# Reshaping a nanobody against a CHY-type domain

The starting design is a 123-residue nanobody that lays its CDR3 loop along the N-terminal stretch of its target, a bacterial CHY-type domain-containing protein.

Target sequence: MKVYGLLVDDKTRCIHYHTDKDIVALKFKCCNKYYPCFECHAACELHEPEVWSKNESDELAVLCGICKKEHTITEYIGTNHCLQCGSRFNERCEDHYHLYFDV

Starting nanobody: EVQLLESGGGEVQPGGSLRLSCAASGFTFSSYFMSWYRQAPGKQREWVSVISTIGRTTYAESVKGRFTISRDNAKNTLYLQMSSLRAEDTAVYYCVRHDNIVIEIGEEPEEYWGQGTLVTVKP

Residues are numbered sequentially along each chain, without an antibody numbering scheme. In the binder's CDR3, I101, I103 and I105 form backbone-to-backbone hydrogen bonds with target G5, V3 and M1, much as neighbouring strands do in a sheet. Binder F33, V50 and H98 gather around target L6, while framework residue W47 rests against target I15 and H16. CDR2 also reaches the target's short helix and the loop that follows it.

All structures and outcomes here are computed rather than measured, so any statement about binding is a prediction from a modelled interface.

## 1. What does V50G do in CDR2?

Result: The modelled interface deteriorates. Binder V50 sits against target L6 and I15, two hydrophobic side chains. Glycine has no side chain to offer them, which probably explains the loss, although the variant cannot be placed reliably. The starting design remains the current lead.

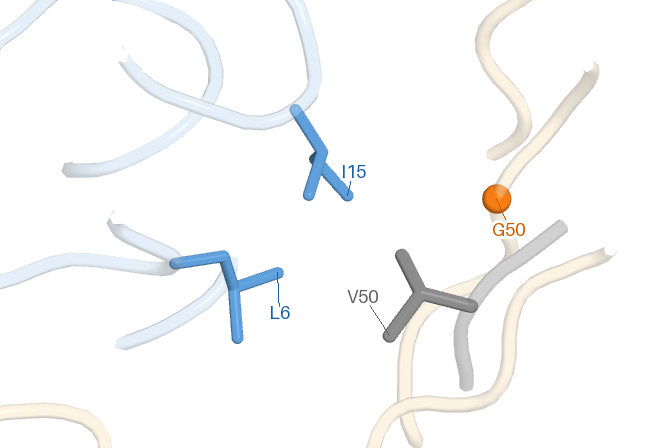
V50G beside target L6 and I15, with the old side chain in gray, the new in orange and target residues in blue. In every panel, a dashed line is a polar contact in that particular model; the text counts only contacts that most of the models share.

## 2. How does I103V fare in CDR3?

Result: It outperforms the starting design in silico and becomes the current lead. Valine keeps both the backbone hydrogen bond to target V3 and the packing against target L7. Both side chains are beta-branched and suit an extended backbone, and the contacts do not explain why the smaller one does better.

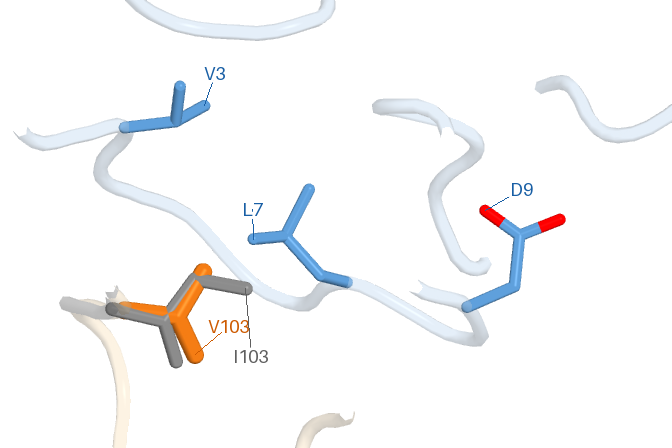
I103V with target V3, L7 and D9.

## 3. What happens with P109S?

Result: The modelled interaction gets much weaker, and proline stays. Binder P109 lies against target L7, V8 and D9, whereas the serine variant finds no dependable pose. Proline offers a nonpolar ring and restricts the backbone, so serine may cost both packing and the shape of CDR3.

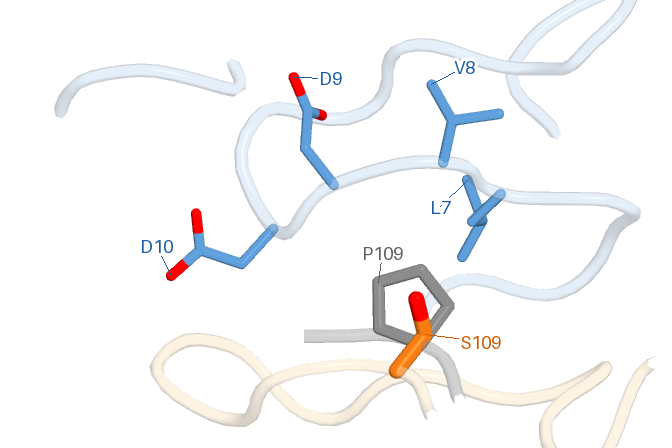
P109S alongside target L7, V8, D9 and D10.

## 4. What comes of T58N/I101V/I105V?

Result: The trio falls far below the current lead in silico and is dropped. Beforehand, binder T58 hydrogen-bonds to target H16. Besides their backbone bonds, binder I101 touches target C44, and binder I105 nestles among target M1, V3, L63 and K68. The variant's placement is uncertain, and no single replacement can be blamed.

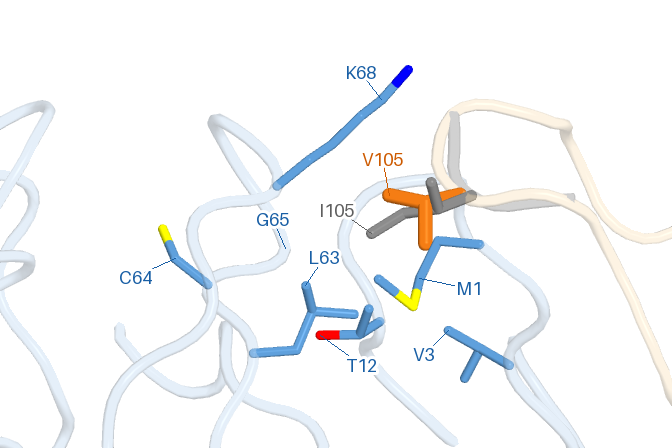
I105V among target M1, V3, L63, K68 and their neighbours.

## 5. How does G106R affect the design?

Result: The modelled interface deteriorates sharply, so glycine remains. Binder G106 in CDR3 only grazes target D10. Arginine could in principle pair with that acid, but no reliable pose emerges. The loop may need glycine's small size or its freedom to adopt unusual backbone angles.

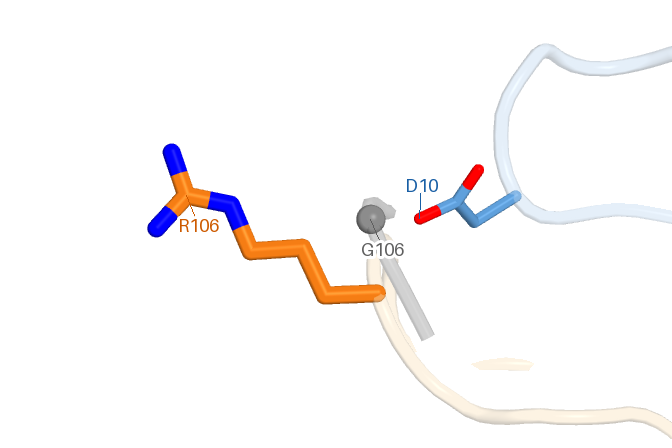
G106R near target D10.

## 6. What does T58I change?

Result: This variant underperforms badly in silico and is set aside. Isoleucine's side chain cannot make the hydrogen bond that binder T58 forms with target H16. Losing that polar contact in CDR2 is a plausible cause, though there is no trustworthy structure to confirm it.

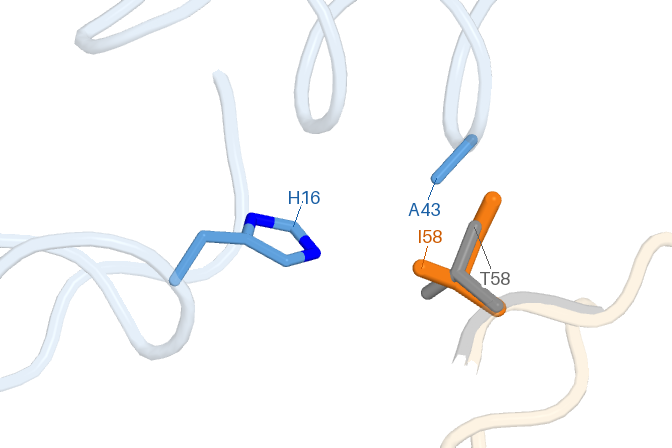
T58I laid onto the earlier design's pose, with target H16 and A43.

## 7. How does T58Q/E108R compare?

Result: The modelled interaction gets stronger, and both replacements join the current lead. Binder Q58 keeps the hydrogen bond to target H16, and its longer side chain also bonds to the backbone of target E39 and meets target A43. In CDR3, E108 held a negative charge close to target D10, and R108 forms a salt bridge there instead. Both changes make chemical sense, but their contributions cannot be separated.

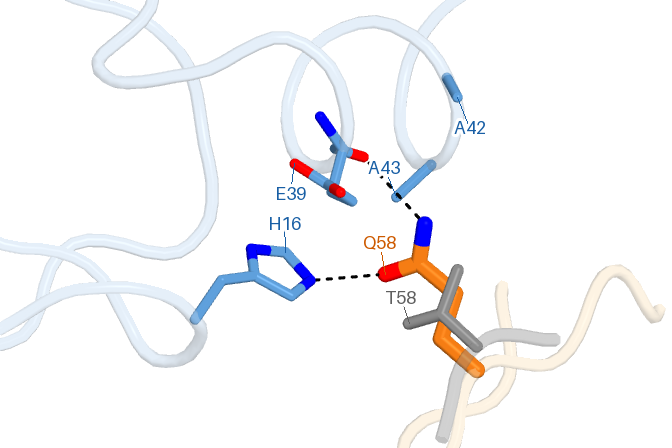
T58Q with target H16, E39, A42 and A43.

## 8. What is the effect of I101M/G106Y?

Result: A large deterioration of the modelled interface rules out the pair. Binder M101 retains the backbone bond to target G5 but loses isoleucine's contact with target C44. Binder Y106 leans on target K68, which glycine only brushed, and binder I105 gains a backbone hydrogen bond to the same lysine. These gains may be outweighed by lost packing or a strained loop, and either replacement could be responsible.

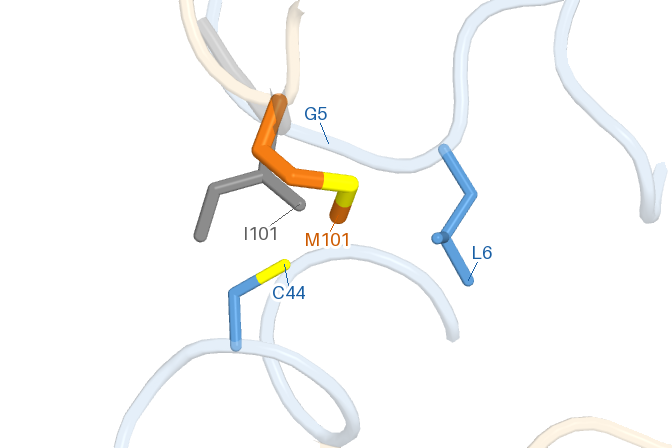
I101M beside target G5, L6 and C44.

## 9. Where does E107H leave the design?

Result: The modelled interaction weakens, and glutamate is retained. Either side chain at this CDR3 position makes only glancing contact with target D9 and D10, and binder I105 even gains packing against target V3. The contacts do not account for the decline.

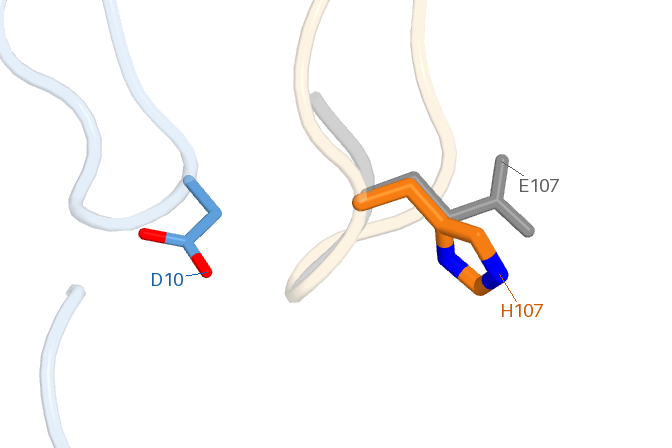
E107H near target D10.

## 10. How does R108W play out?

Result: It underperforms the current lead by a wide margin in silico, so arginine stays. Tryptophan spreads across target L7, V8, D9 and D10 but cannot form the salt bridge. Elsewhere, binder W47, Q58 and I101 lose their packing against target H16, A43 and C44, respectively. This suggests that the bulky ring fits locally at the expense of the wider interface.

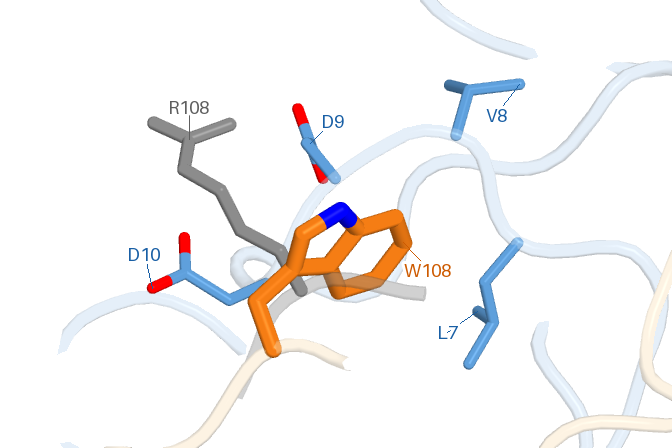
R108W with target L7, V8, D9 and D10.

## 11. What follows from E107Y?

Result: The modelled interface deteriorates markedly, and the current lead is unchanged. Binder E107 skims target D9 and D10, while tyrosine skims only the latter. Next door, binder R108 loses its salt bridge to target D10, so position 107 may act indirectly through the arrangement of the loop.

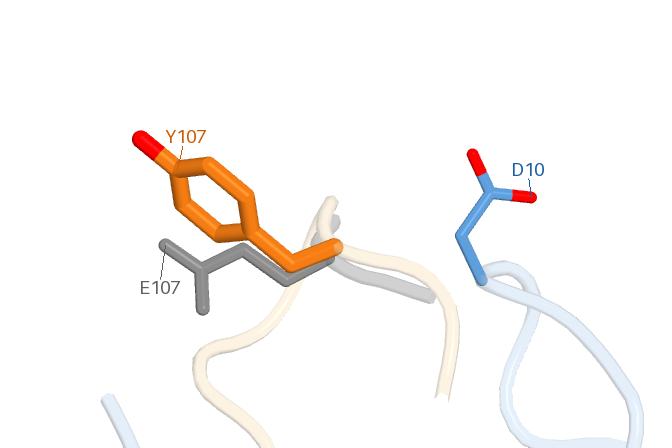
E107Y beside target D10.

## 12. What does R56H do in CDR2?

Result: The modelled interface holds about level, and the current lead keeps arginine. Binder R56 hydrogen-bonds to the backbone of target A42 and E45, whereas histidine only lightly touches target A42, A43, E45 and L46. Those bonds may contribute little, or a new contact between binder I105 and target V3 may offset their loss.

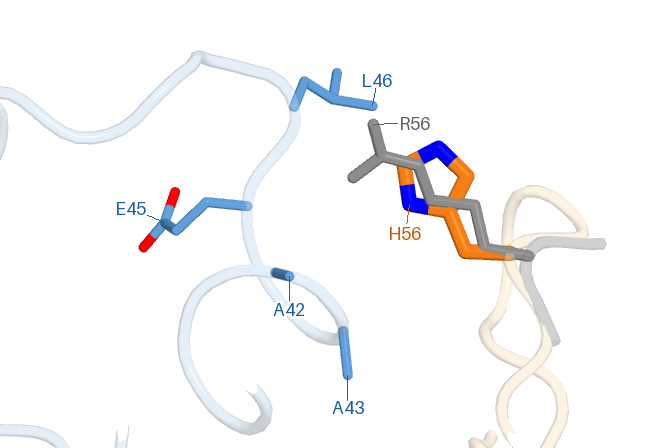
R56H with target A42, A43, E45 and L46.

## 13. How does I54V/R56K/I105V fare?

Result: The modelled interface improves, and all three replacements carry forward. Binder V54 gives up most of isoleucine's contact with target L46. Binder K56 preserves the bonds to the backbone of target A42 and E45, and binder V105 keeps its backbone bond to target M1 and its packing with target M1, L63 and K68.

Meanwhile, binder R108 shifts from target D10 to D9 and loses its salt bridge, so the contacts offer no clear reason for the gain. I105V also appeared in step 4, a reminder that a losing combination does not condemn each member.

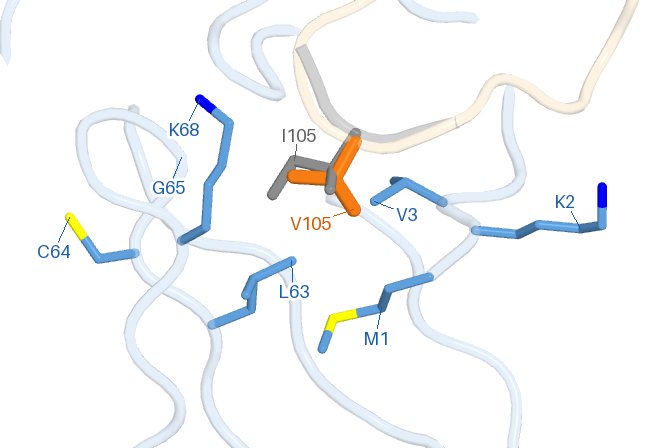
I105V surrounded by target residues including M1, V3, L63 and K68.

## 14. What happens with F33I in CDR1?

Result: The modelled interaction becomes far weaker, so phenylalanine remains. Binder F33 spans target L6, A43 and C44, but isoleucine reaches only L6 and C44. Binder R108 also moves from target D9 back to D10. The broad aromatic ring probably bridges the target's loop and helix better than a smaller, branched side chain can.

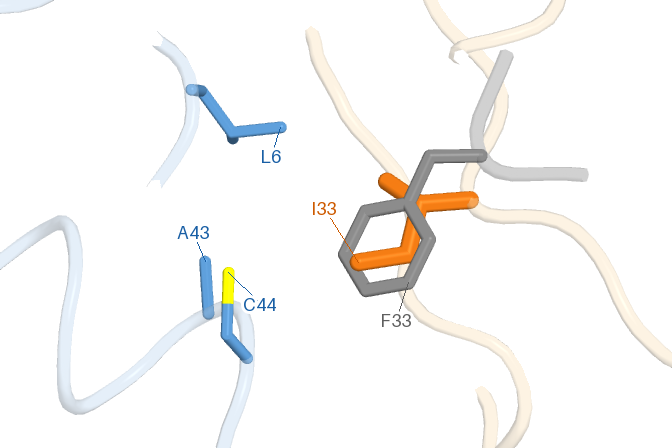
F33I with target L6, A43 and C44.

## 15. What comes of Q58V/H98F/E104V?

Result: The combination heavily underperforms in silico and is discarded. In the current lead, binder Q58 hydrogen-bonds to target H16 and E39, binder H98 rests on target L6, and binder E104 bonds to the backbone of target M1 while lying against target K2. Valine side chains cannot make those hydrogen bonds, which may matter, but the variant has no reliable pose and the cause remains unresolved.

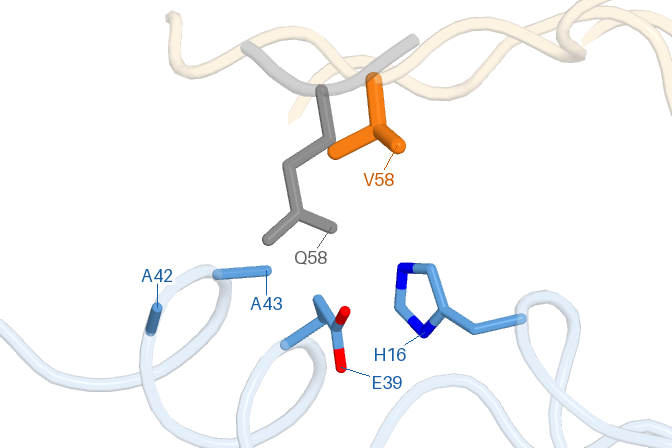
Q58V near target H16, E39, A42 and A43.

## 16. How does I101M/E104R/E107H compare?

Result: The modelled interface deteriorates severely, and none of the three is kept. The replacements alter side chains that meet target C44, bond to target M1 and skim target D9 and D10, respectively. They also remove two negative charges from CDR3 and put arginine at a position next to target K2. Repulsion is conceivable, but the complex is too uncertain to show it.

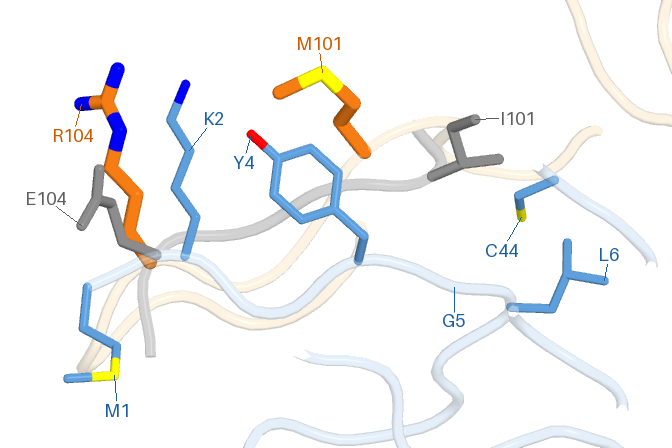
I101M and E104R with target M1, K2, Y4, G5, L6 and C44.

## 17. What is the effect of E111F?

Result: The variant outperforms the current lead in silico and takes its place. Binder E111 in CDR3 just reaches target L7, and phenylalanine lightly touches both target L7 and V8. Binder R108 also trades its contact with target D9 for D10. A nonpolar ring may suit this hydrophobic edge better than a charge, though such faint contacts are a thin explanation.

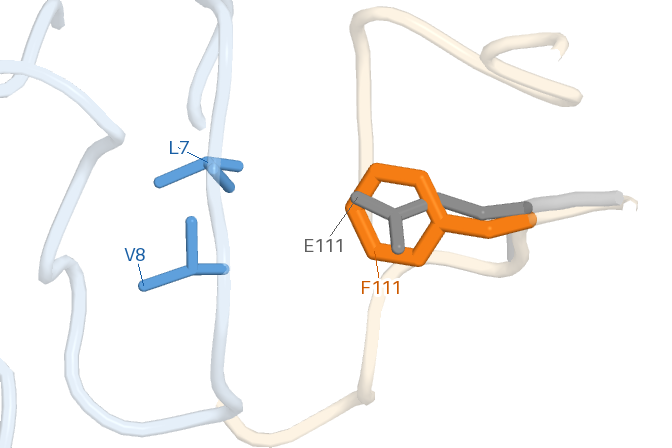
E111F beside target L7 and V8.

## 18. What does F33L/K56L do?

Result: The modelled interaction gets much weaker, and the pair is not adopted. Binder L33 only grazes target L6 and A43 and loses phenylalanine's contact with target C44. Binder L56 gives up lysine's hydrogen bonds and scarcely meets target A42. Steps 12 and 14 point toward the missing ring as the larger problem, but this variant does not isolate it.

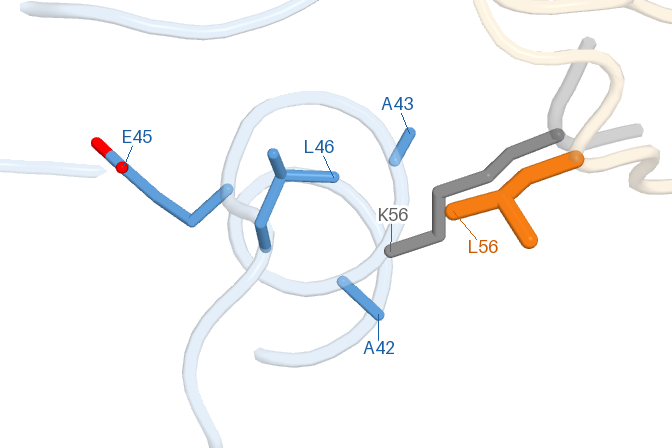
K56L with target A42, A43, E45 and L46.

## The resulting design

The best design is the one from step 17, which carries I54V/R56K/T58Q/I103V/I105V/E108R/E111F. It far outperforms the starting nanobody in silico, and its interface is predicted with confidence.

Final sequence: EVQLLESGGGEVQPGGSLRLSCAASGFTFSSYFMSWYRQAPGKQREWVSVISTVGKTQYAESVKGRFTISRDNAKNTLYLQMSSLRAEDTAVYYCVRHDNIVVEVGERPEFYWGQGTLVTVKP

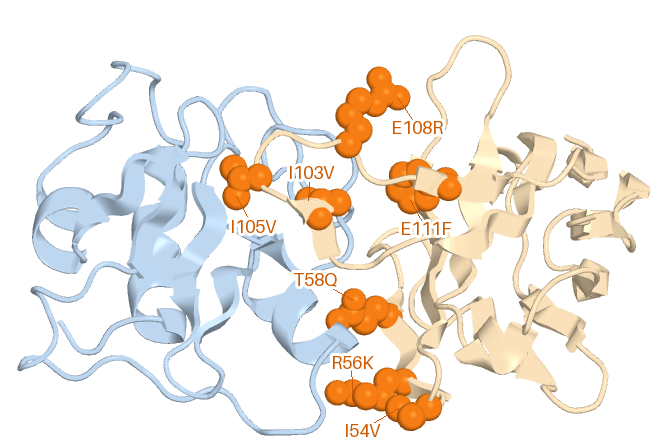
The whole final complex, with the target in pale blue, the binder in pale orange and side chains that differ from the start as orange spheres.

## What this target wants from a binder

The predictions favor an extended CDR3 whose backbone at positions 101, 103 and 105 pairs with target G5, V3 and M1. Compact, beta-branched side chains suit this stretch: isoleucine at 101 and valine at 103 and 105. They also favor a close-fitting cover for target L6, I15 and H16, supplied by binder F33, W47, V50 and H98. Single replacements support keeping the aromatic ring at 33 and a hydrophobic side chain at 50.

At binder position 58, the favored design uses glutamine, which hydrogen-bonds to target H16 and reaches the backbone of target E39. Binder position 56 looks more tolerant, accepting arginine, histidine or lysine. Arginine at binder position 108 suits the acidic target D9 and D10, although its salt bridge is absent from the final model, and phenylalanine is preferred to glutamate at binder position 111.

The predictions argue against isoleucine at 33 or 58, tryptophan at 108, and disturbing the binder's G106, E107 or P109. G106 and E107 hardly touch the target, yet every variant that replaces either one underperforms in silico, so a sparse contact does not mean that a position is free to change.